Q: What chemical problem does this site pose?

A: The target, the Fe-S cluster assembly protein IscX from Anaerolineae, presents a largely helical surface where leucines and valines lie beside acidic side chains and an arginine. A binder, here a nanobody, has to cover the greasy parts without burying charges unpaired. All structures and outcomes here are computed predictions, untested by experiment.

Q: The target sequence is: MSHQPDCEPLTWEGTHALALALHEAHPQVNLDEVSLEQLRQWVLALPCFVDDPALAHEGLLMAVLREWLEIVLEEAVSR

The starting nanobody, our first reference, is: QVQLQESGGGLVQAGGSLRLSCVASGRLTDDQRMVWFRQAPGKERKFVAAIVGSVPVYAESVKGRFTISRDNAKNTVHLQMNSLKPEDTAVYYCHSFYRGSPDEYWGKGTQVTVSS

Predicted complex (target, then binder):
């Protein structure tokens, strides 16, 4: 409990949390225009991201993108 | 375990229409997301449209031209593609996953070729 709650640490394992952060930063995203390299750069640019950039591989980035698609779908359903 | 099978692809002239179908094995549920992706030669697989229950979502590049719909009685999702362009040429994949599950399912794809 020593950490101040300015932001939650983001890591590669937290794919849903990463997707939420990405959606907050890019709320108007057109998912058919996001490449995996663009996605990687956006994750690395997140203020609370604290994991090793070298661990990003294609499967992990695809999992993050899938979680992001899920968030977009959830918003559409919730209206 | 869900199996998906696409049909309805083919060769069509620009400006034409095609209707794709995706038949799911087993019963479709409210948790299940049904999605179309497409992959042009040498490109990454890209989102096209999705439906959850009766709520559709479209990629900007197909909005107004494509319509996704769902027939739960037949365990089938359709993609009506109108005003087709050569840029729509791709293998179209049916994709499904459940809310909050790591499990996901892909069909084998159906080829759509739009000639100019």

Numbering is sequential along each chain, with no antibody scheme. Swaps are always in the binder, and the residues they touch are the target's. The first design is V57Y/F97I/R99Y. V57 rests on L73, F97 lies against E70, and R99 forms a salt bridge with E74. What happens?

A: Predicted affinity falls sharply, and the binder has no reliable placement. Losing the salt bridge may matter, but the three swaps cannot be separated.

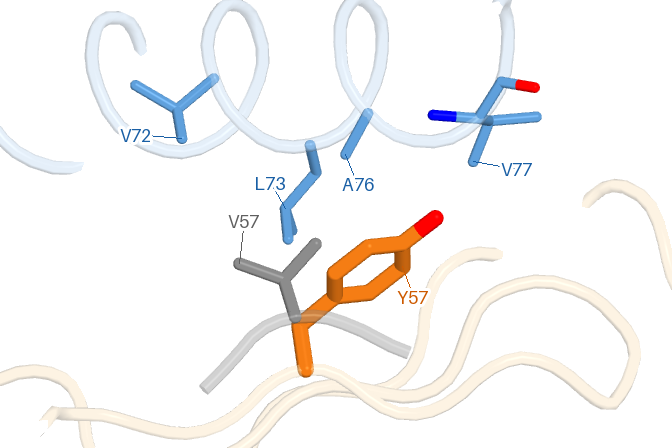
V57Y beside target V72, L73, A76 and V77, with the old side chain gray, the new one orange and target residues blue. In every panel, a dashed line is a polar contact in that particular model; the discussion ignores those that don't recur across predictions.

Q: What about A59T/R99D/P102D? A59 touches D32, R99 pairs with E74, and P102 grazes R66.

A: This is expected to reduce affinity greatly, and no dependable complex emerges. Aspartate at 99 could repel E74, though the other swaps may contribute.

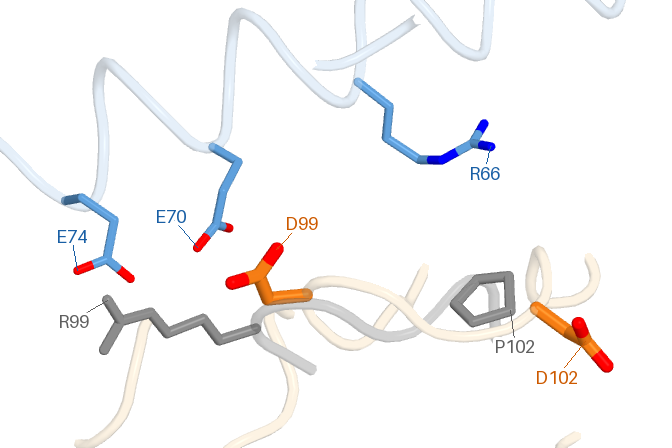
R99D and P102D with target R66, E70 and E74.

Q: And A59V alone, where the alanine meets D32?

A: It is predicted to destabilize the complex severely, leaving the binding mode uncertain. Two added methyl groups suffice, which suggests little room beside this target loop.

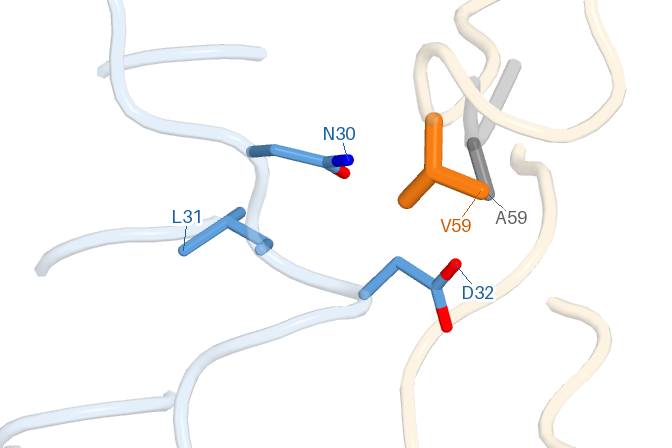
A59V with target N30, L31 and D32.

Q: R33, in CDR1, forms salt bridges with E70 and E74 and leans on L73. How does R33N fare?

A: It underperforms badly in silico, with no trustworthy docking. Short, neutral asparagine probably cannot replace an arginine that reaches two carboxylates.

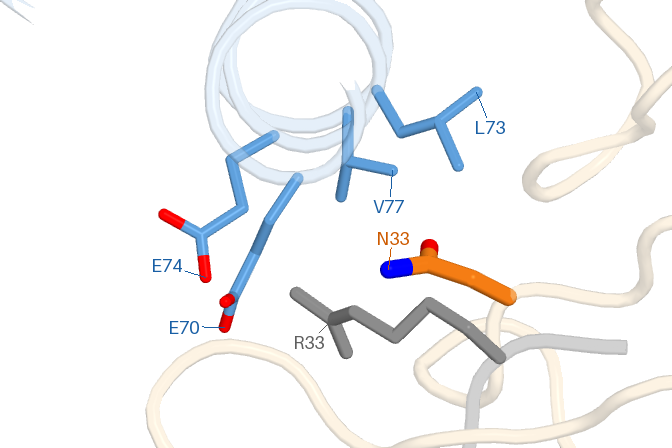
R33N with target E70, L73, E74 and V77.

Q: Next is V52N/V55A/E104D. In CDR2, V52 covers L73 and V77, and V55 covers A76 and V77. In CDR3, E104 pairs with R66.

A: Predicted affinity rises sharply, and this becomes the reference. N52 keeps only L73, A55 keeps both partners, and D104 lies against R66 while retaining the salt bridge. In the binder's framework, F37 gains L65, and E44 hydrogen-bonds to target S35 and the E37 backbone. The shorter side chains at 55 and 104 may let the binder settle closer, but no swap can be credited individually.

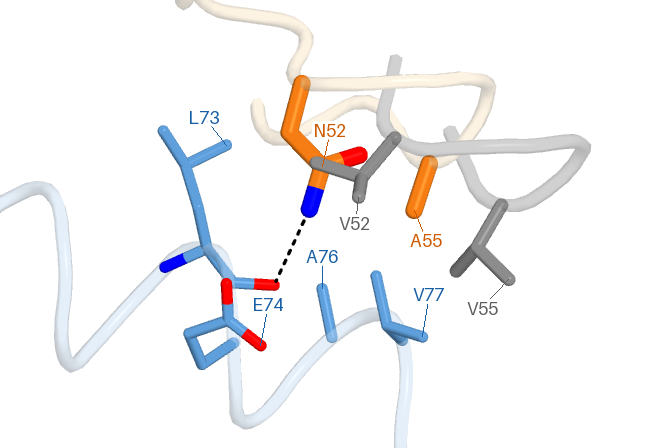
V55A and V52N with target L73, E74, A76 and V77.

Q: In this reference, F97 rests against R66. What does F97W do?

A: It is predicted to strengthen binding and is carried forward. W97 spans R66, L69 and E70 and hydrogen-bonds to E70, while binder R33 adds contact with E70. The indole likely suits this mixed patch by offering both a broad ring and an NH donor.

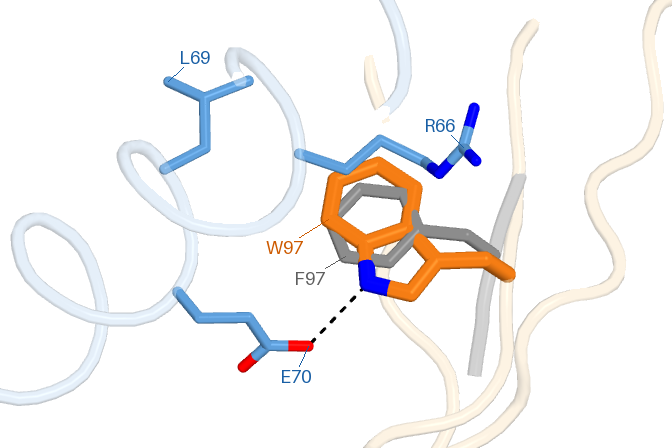
F97W with target R66, L69 and E70.

Q: Consider A50Q/S54T/A55F. A50 sits on L73, S54 has no lasting partner, and A55 meets A76 and V77.

A: The design is predicted to weaken binding greatly. Q50 keeps L73, F55 keeps its partners, and T54 stays free. Binder Q50 and N52 hydrogen-bond to E70, and the framework gains contact with M62 and a salt bridge to E58. However, W97 loses L69 and its E70 hydrogen bond, and R33 loses its bridge to E74. The added bulk may shift the binder, trading good contacts for poorer ones.

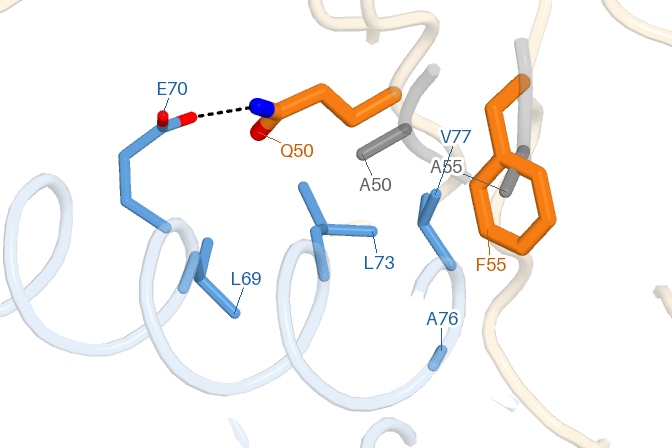
A55F and A50Q with target L69, E70, L73, A76 and V77.

Q: How about R33Q/A50L/I51Y? R33 bridges E70 and E74 and touches L73, A50 sits on L73, and I51 only brushes it.

A: Predicted affinity falls. Q33 touches E70 without either salt bridge, and Y51 finds no stable partner. L50 reaches both L69 and L73, and binder F37 gains M62, but W97 loses L69. The missing charge and competition for L69 are both plausible causes.

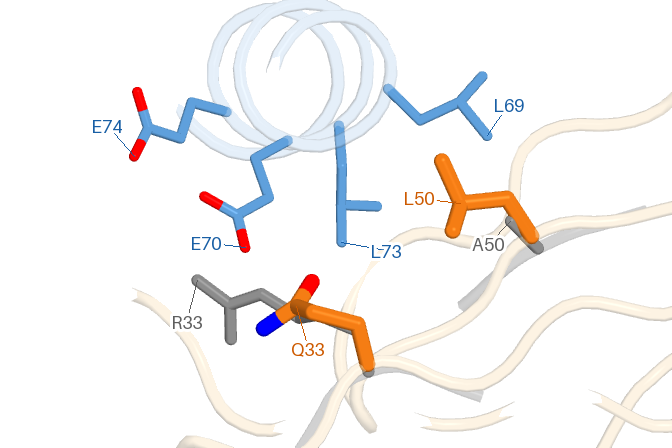
R33Q and A50L with target L69, E70, L73 and E74.

Q: R33G/V57N/R99W alters that same bridging arginine, the valine that now touches L31 and L73, and R99, now only skimming E70 and E74. What is the result?

A: It is expected to reduce affinity drastically, and the placement is unreliable. Removing two positive charges near the glutamates and putting an amide between leucines could each be costly.

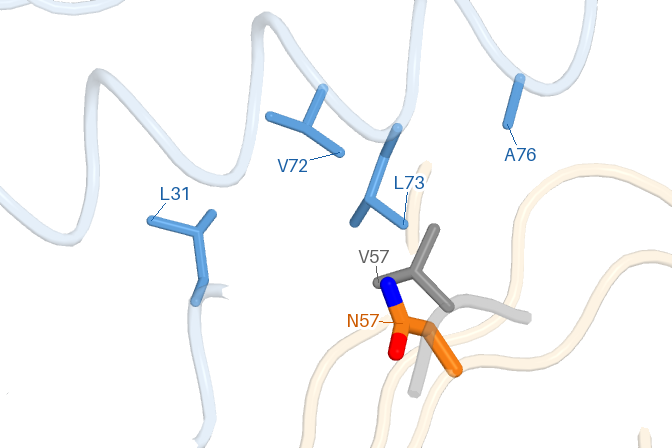
V57N with target L31, V72, L73 and A76.

Q: H95, at the base of CDR3, lies against M62. What does H95Q do?

A: This swap is predicted to destabilize the complex greatly. Q95 holds no consistent target contact, so the flat histidine ring probably supports the methionine in a way flexible glutamine cannot.

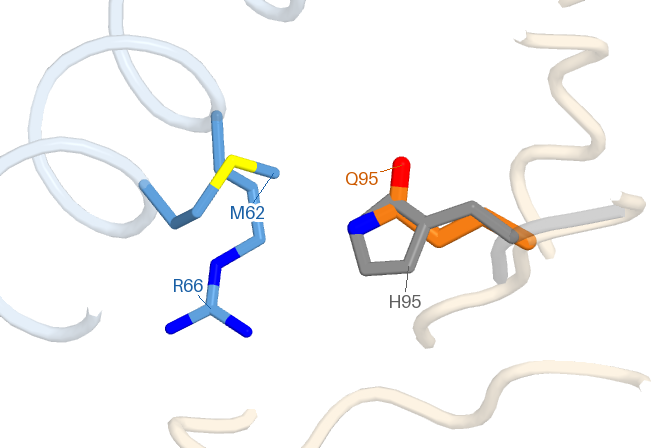
H95Q with target M62 and R66.

Q: And A50G/A55Y/D104L? The alanines touch L73 and the A76/V77 pair respectively, and D104 bridges to R66.

A: It underperforms the reference in silico. G50 nearly loses L73, Y55 keeps its partners, and L104 touches R66 without pairing with its charge. Binder N52, W97 and R99 gain V77, L73 and E70 respectively, apparently too little to offset the lost methyl group and salt bridge.

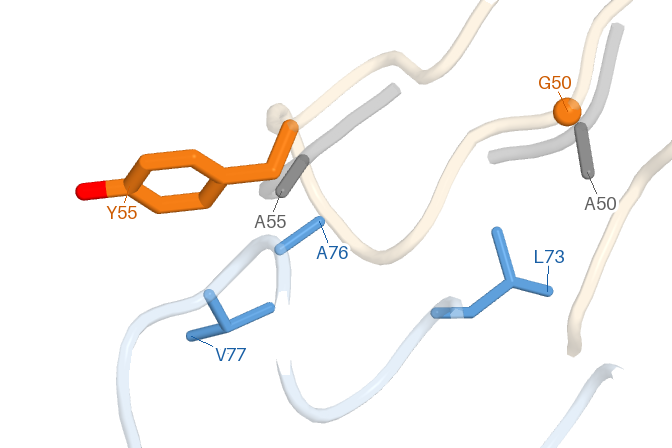
A55Y and A50G with target L73, A76 and V77.

Q: Take S54Y/H95I/W97R. S54 is unengaged, H95 meets M62, and W97 covers R66, L69 and E70.

A: Predicted affinity drops steeply, with no credible binding arrangement. Two interface rings disappear together, and arginine at 97 might repel target R66.

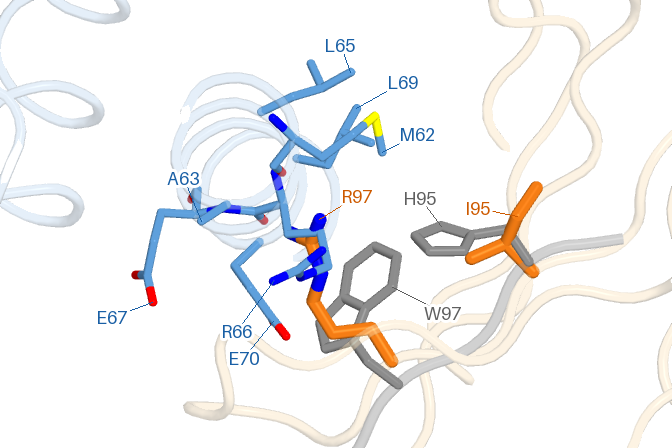
W97R and H95I laid onto the earlier design's pose, with target M62, L65, R66, L69 and E70.

Q: A59 now touches L31 as well as D32. What does A59K bring?

A: It is predicted to weaken binding severely, and the complex is poorly defined. Lysine could in principle pair with D32, but, as with valine, size is the likely obstacle.

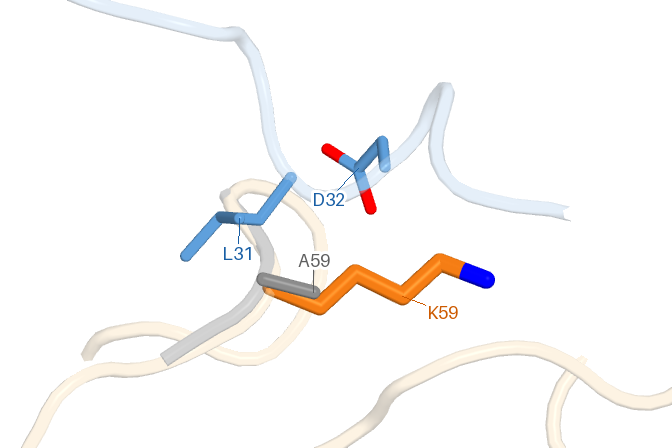
A59K laid onto the earlier design's pose, with target L31 and D32.

Q: What of A50L/I51L/S54R? A50 rests on L73, I51 grazes it, and S54 has no regular contact.

A: The design underperforms by a wide margin in silico. L50 touches L69 and L73, R54 reaches V77, and L51 is unengaged. Meanwhile, binder A55 loses A76 and V77, and V57 loses L73, so the larger residues may lever CDR2 off the helix.

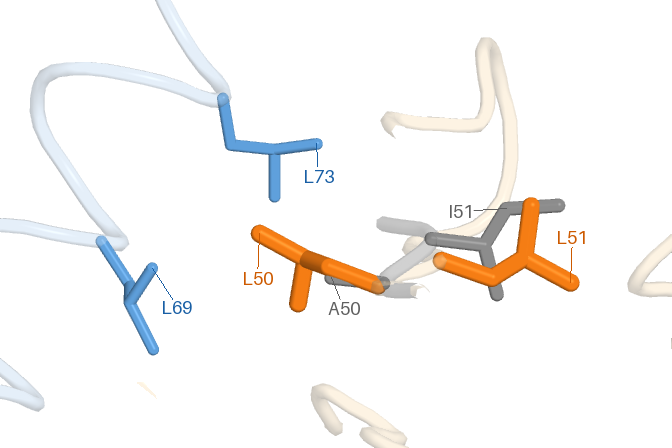
A50L and I51L with target L69 and L73.

Q: How does A59K/W97E/R99V fare? A59 touches L31 and D32, W97 spans R66, L69 and E70, and R99 skims E70 and E74.

A: It is expected to reduce affinity greatly, with no well-defined placement. A59K alone already has that predicted effect, so the other swaps cannot be judged, although glutamate at 97 could repel E70.

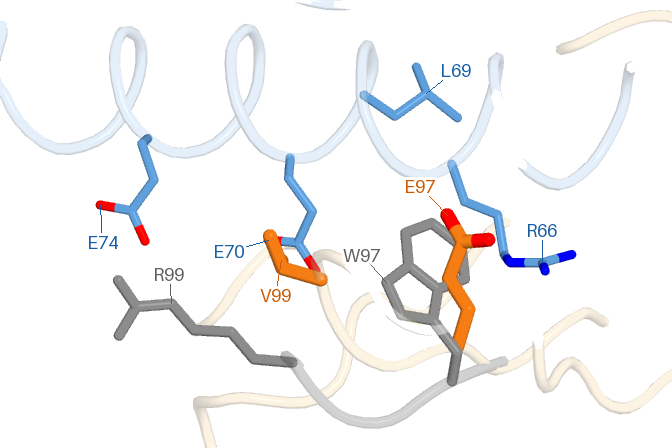
W97E and R99V laid onto the earlier design's pose, with target R66, L69, E70 and E74.

Q: Then comes D31E/Q32D/P56A. The binder's D31 and Q32, in CDR1, have no persistent target contact, and P56 brushes A76.

A: This is predicted to stabilize the complex and becomes the reference. Binder E31 and D32 remain unengaged, A56 grazes L73, and A59 loses target L31. These contacts do not explain the gain.

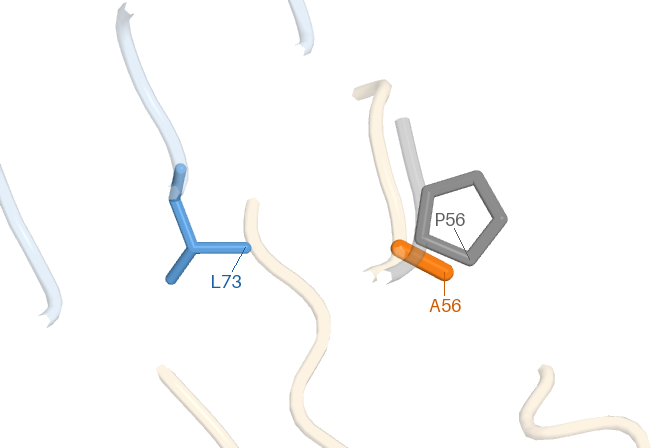
P56A with target L73.

Q: Which design is best overall?

A: That last one, carrying D31E/Q32D/V52N/V55A/P56A/F97W/E104D. It far outperforms the start in silico, and its interface is predicted with confidence.

Its sequence is: QVQLQESGGGLVQAGGSLRLSCVASGRLTDEDRMVWFRQAPGKERKFVAAINGSAAVYAESVKGRFTISRDNAKNTVHLQMNSLKPEDTAVYYCHSWYRGSPDDYWGKGTQVTVSS

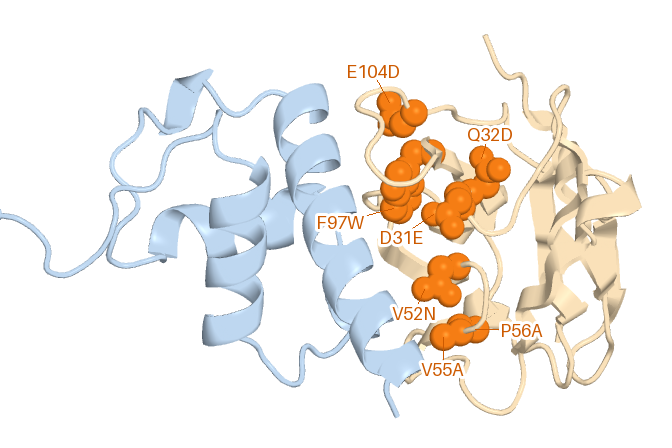
The whole final complex, with the target pale blue, the binder pale orange and side chains that differ from the start as orange spheres.

Q: What does this target want from a binder?

A: The predictions favor complementary charges around a closely fitted nonpolar patch. Binder R33 pairs with target E70 and E74, R99 with E74, and D104 with R66. Tryptophan at 97 covers target L69 and donates a hydrogen bond to E70, while histidine at 95 supports M62. Compact binder residues A50, N52, A55 and V57 fit the target's L73 to V77 stretch, and alanine at 59 suits the loop near target D32. The framework contributes too, with F37 on target L65, F47 on L31, V34 and L69, and E44 and S61 hydrogen-bonding to S35 and D32.

Single swaps argue against enlarging A59, trading R33 for a short neutral residue, or replacing H95 with glutamine. Combined swaps suggest, less firmly, avoiding bulk at 50 and 55, charge at 97, and loss of the acid at 104.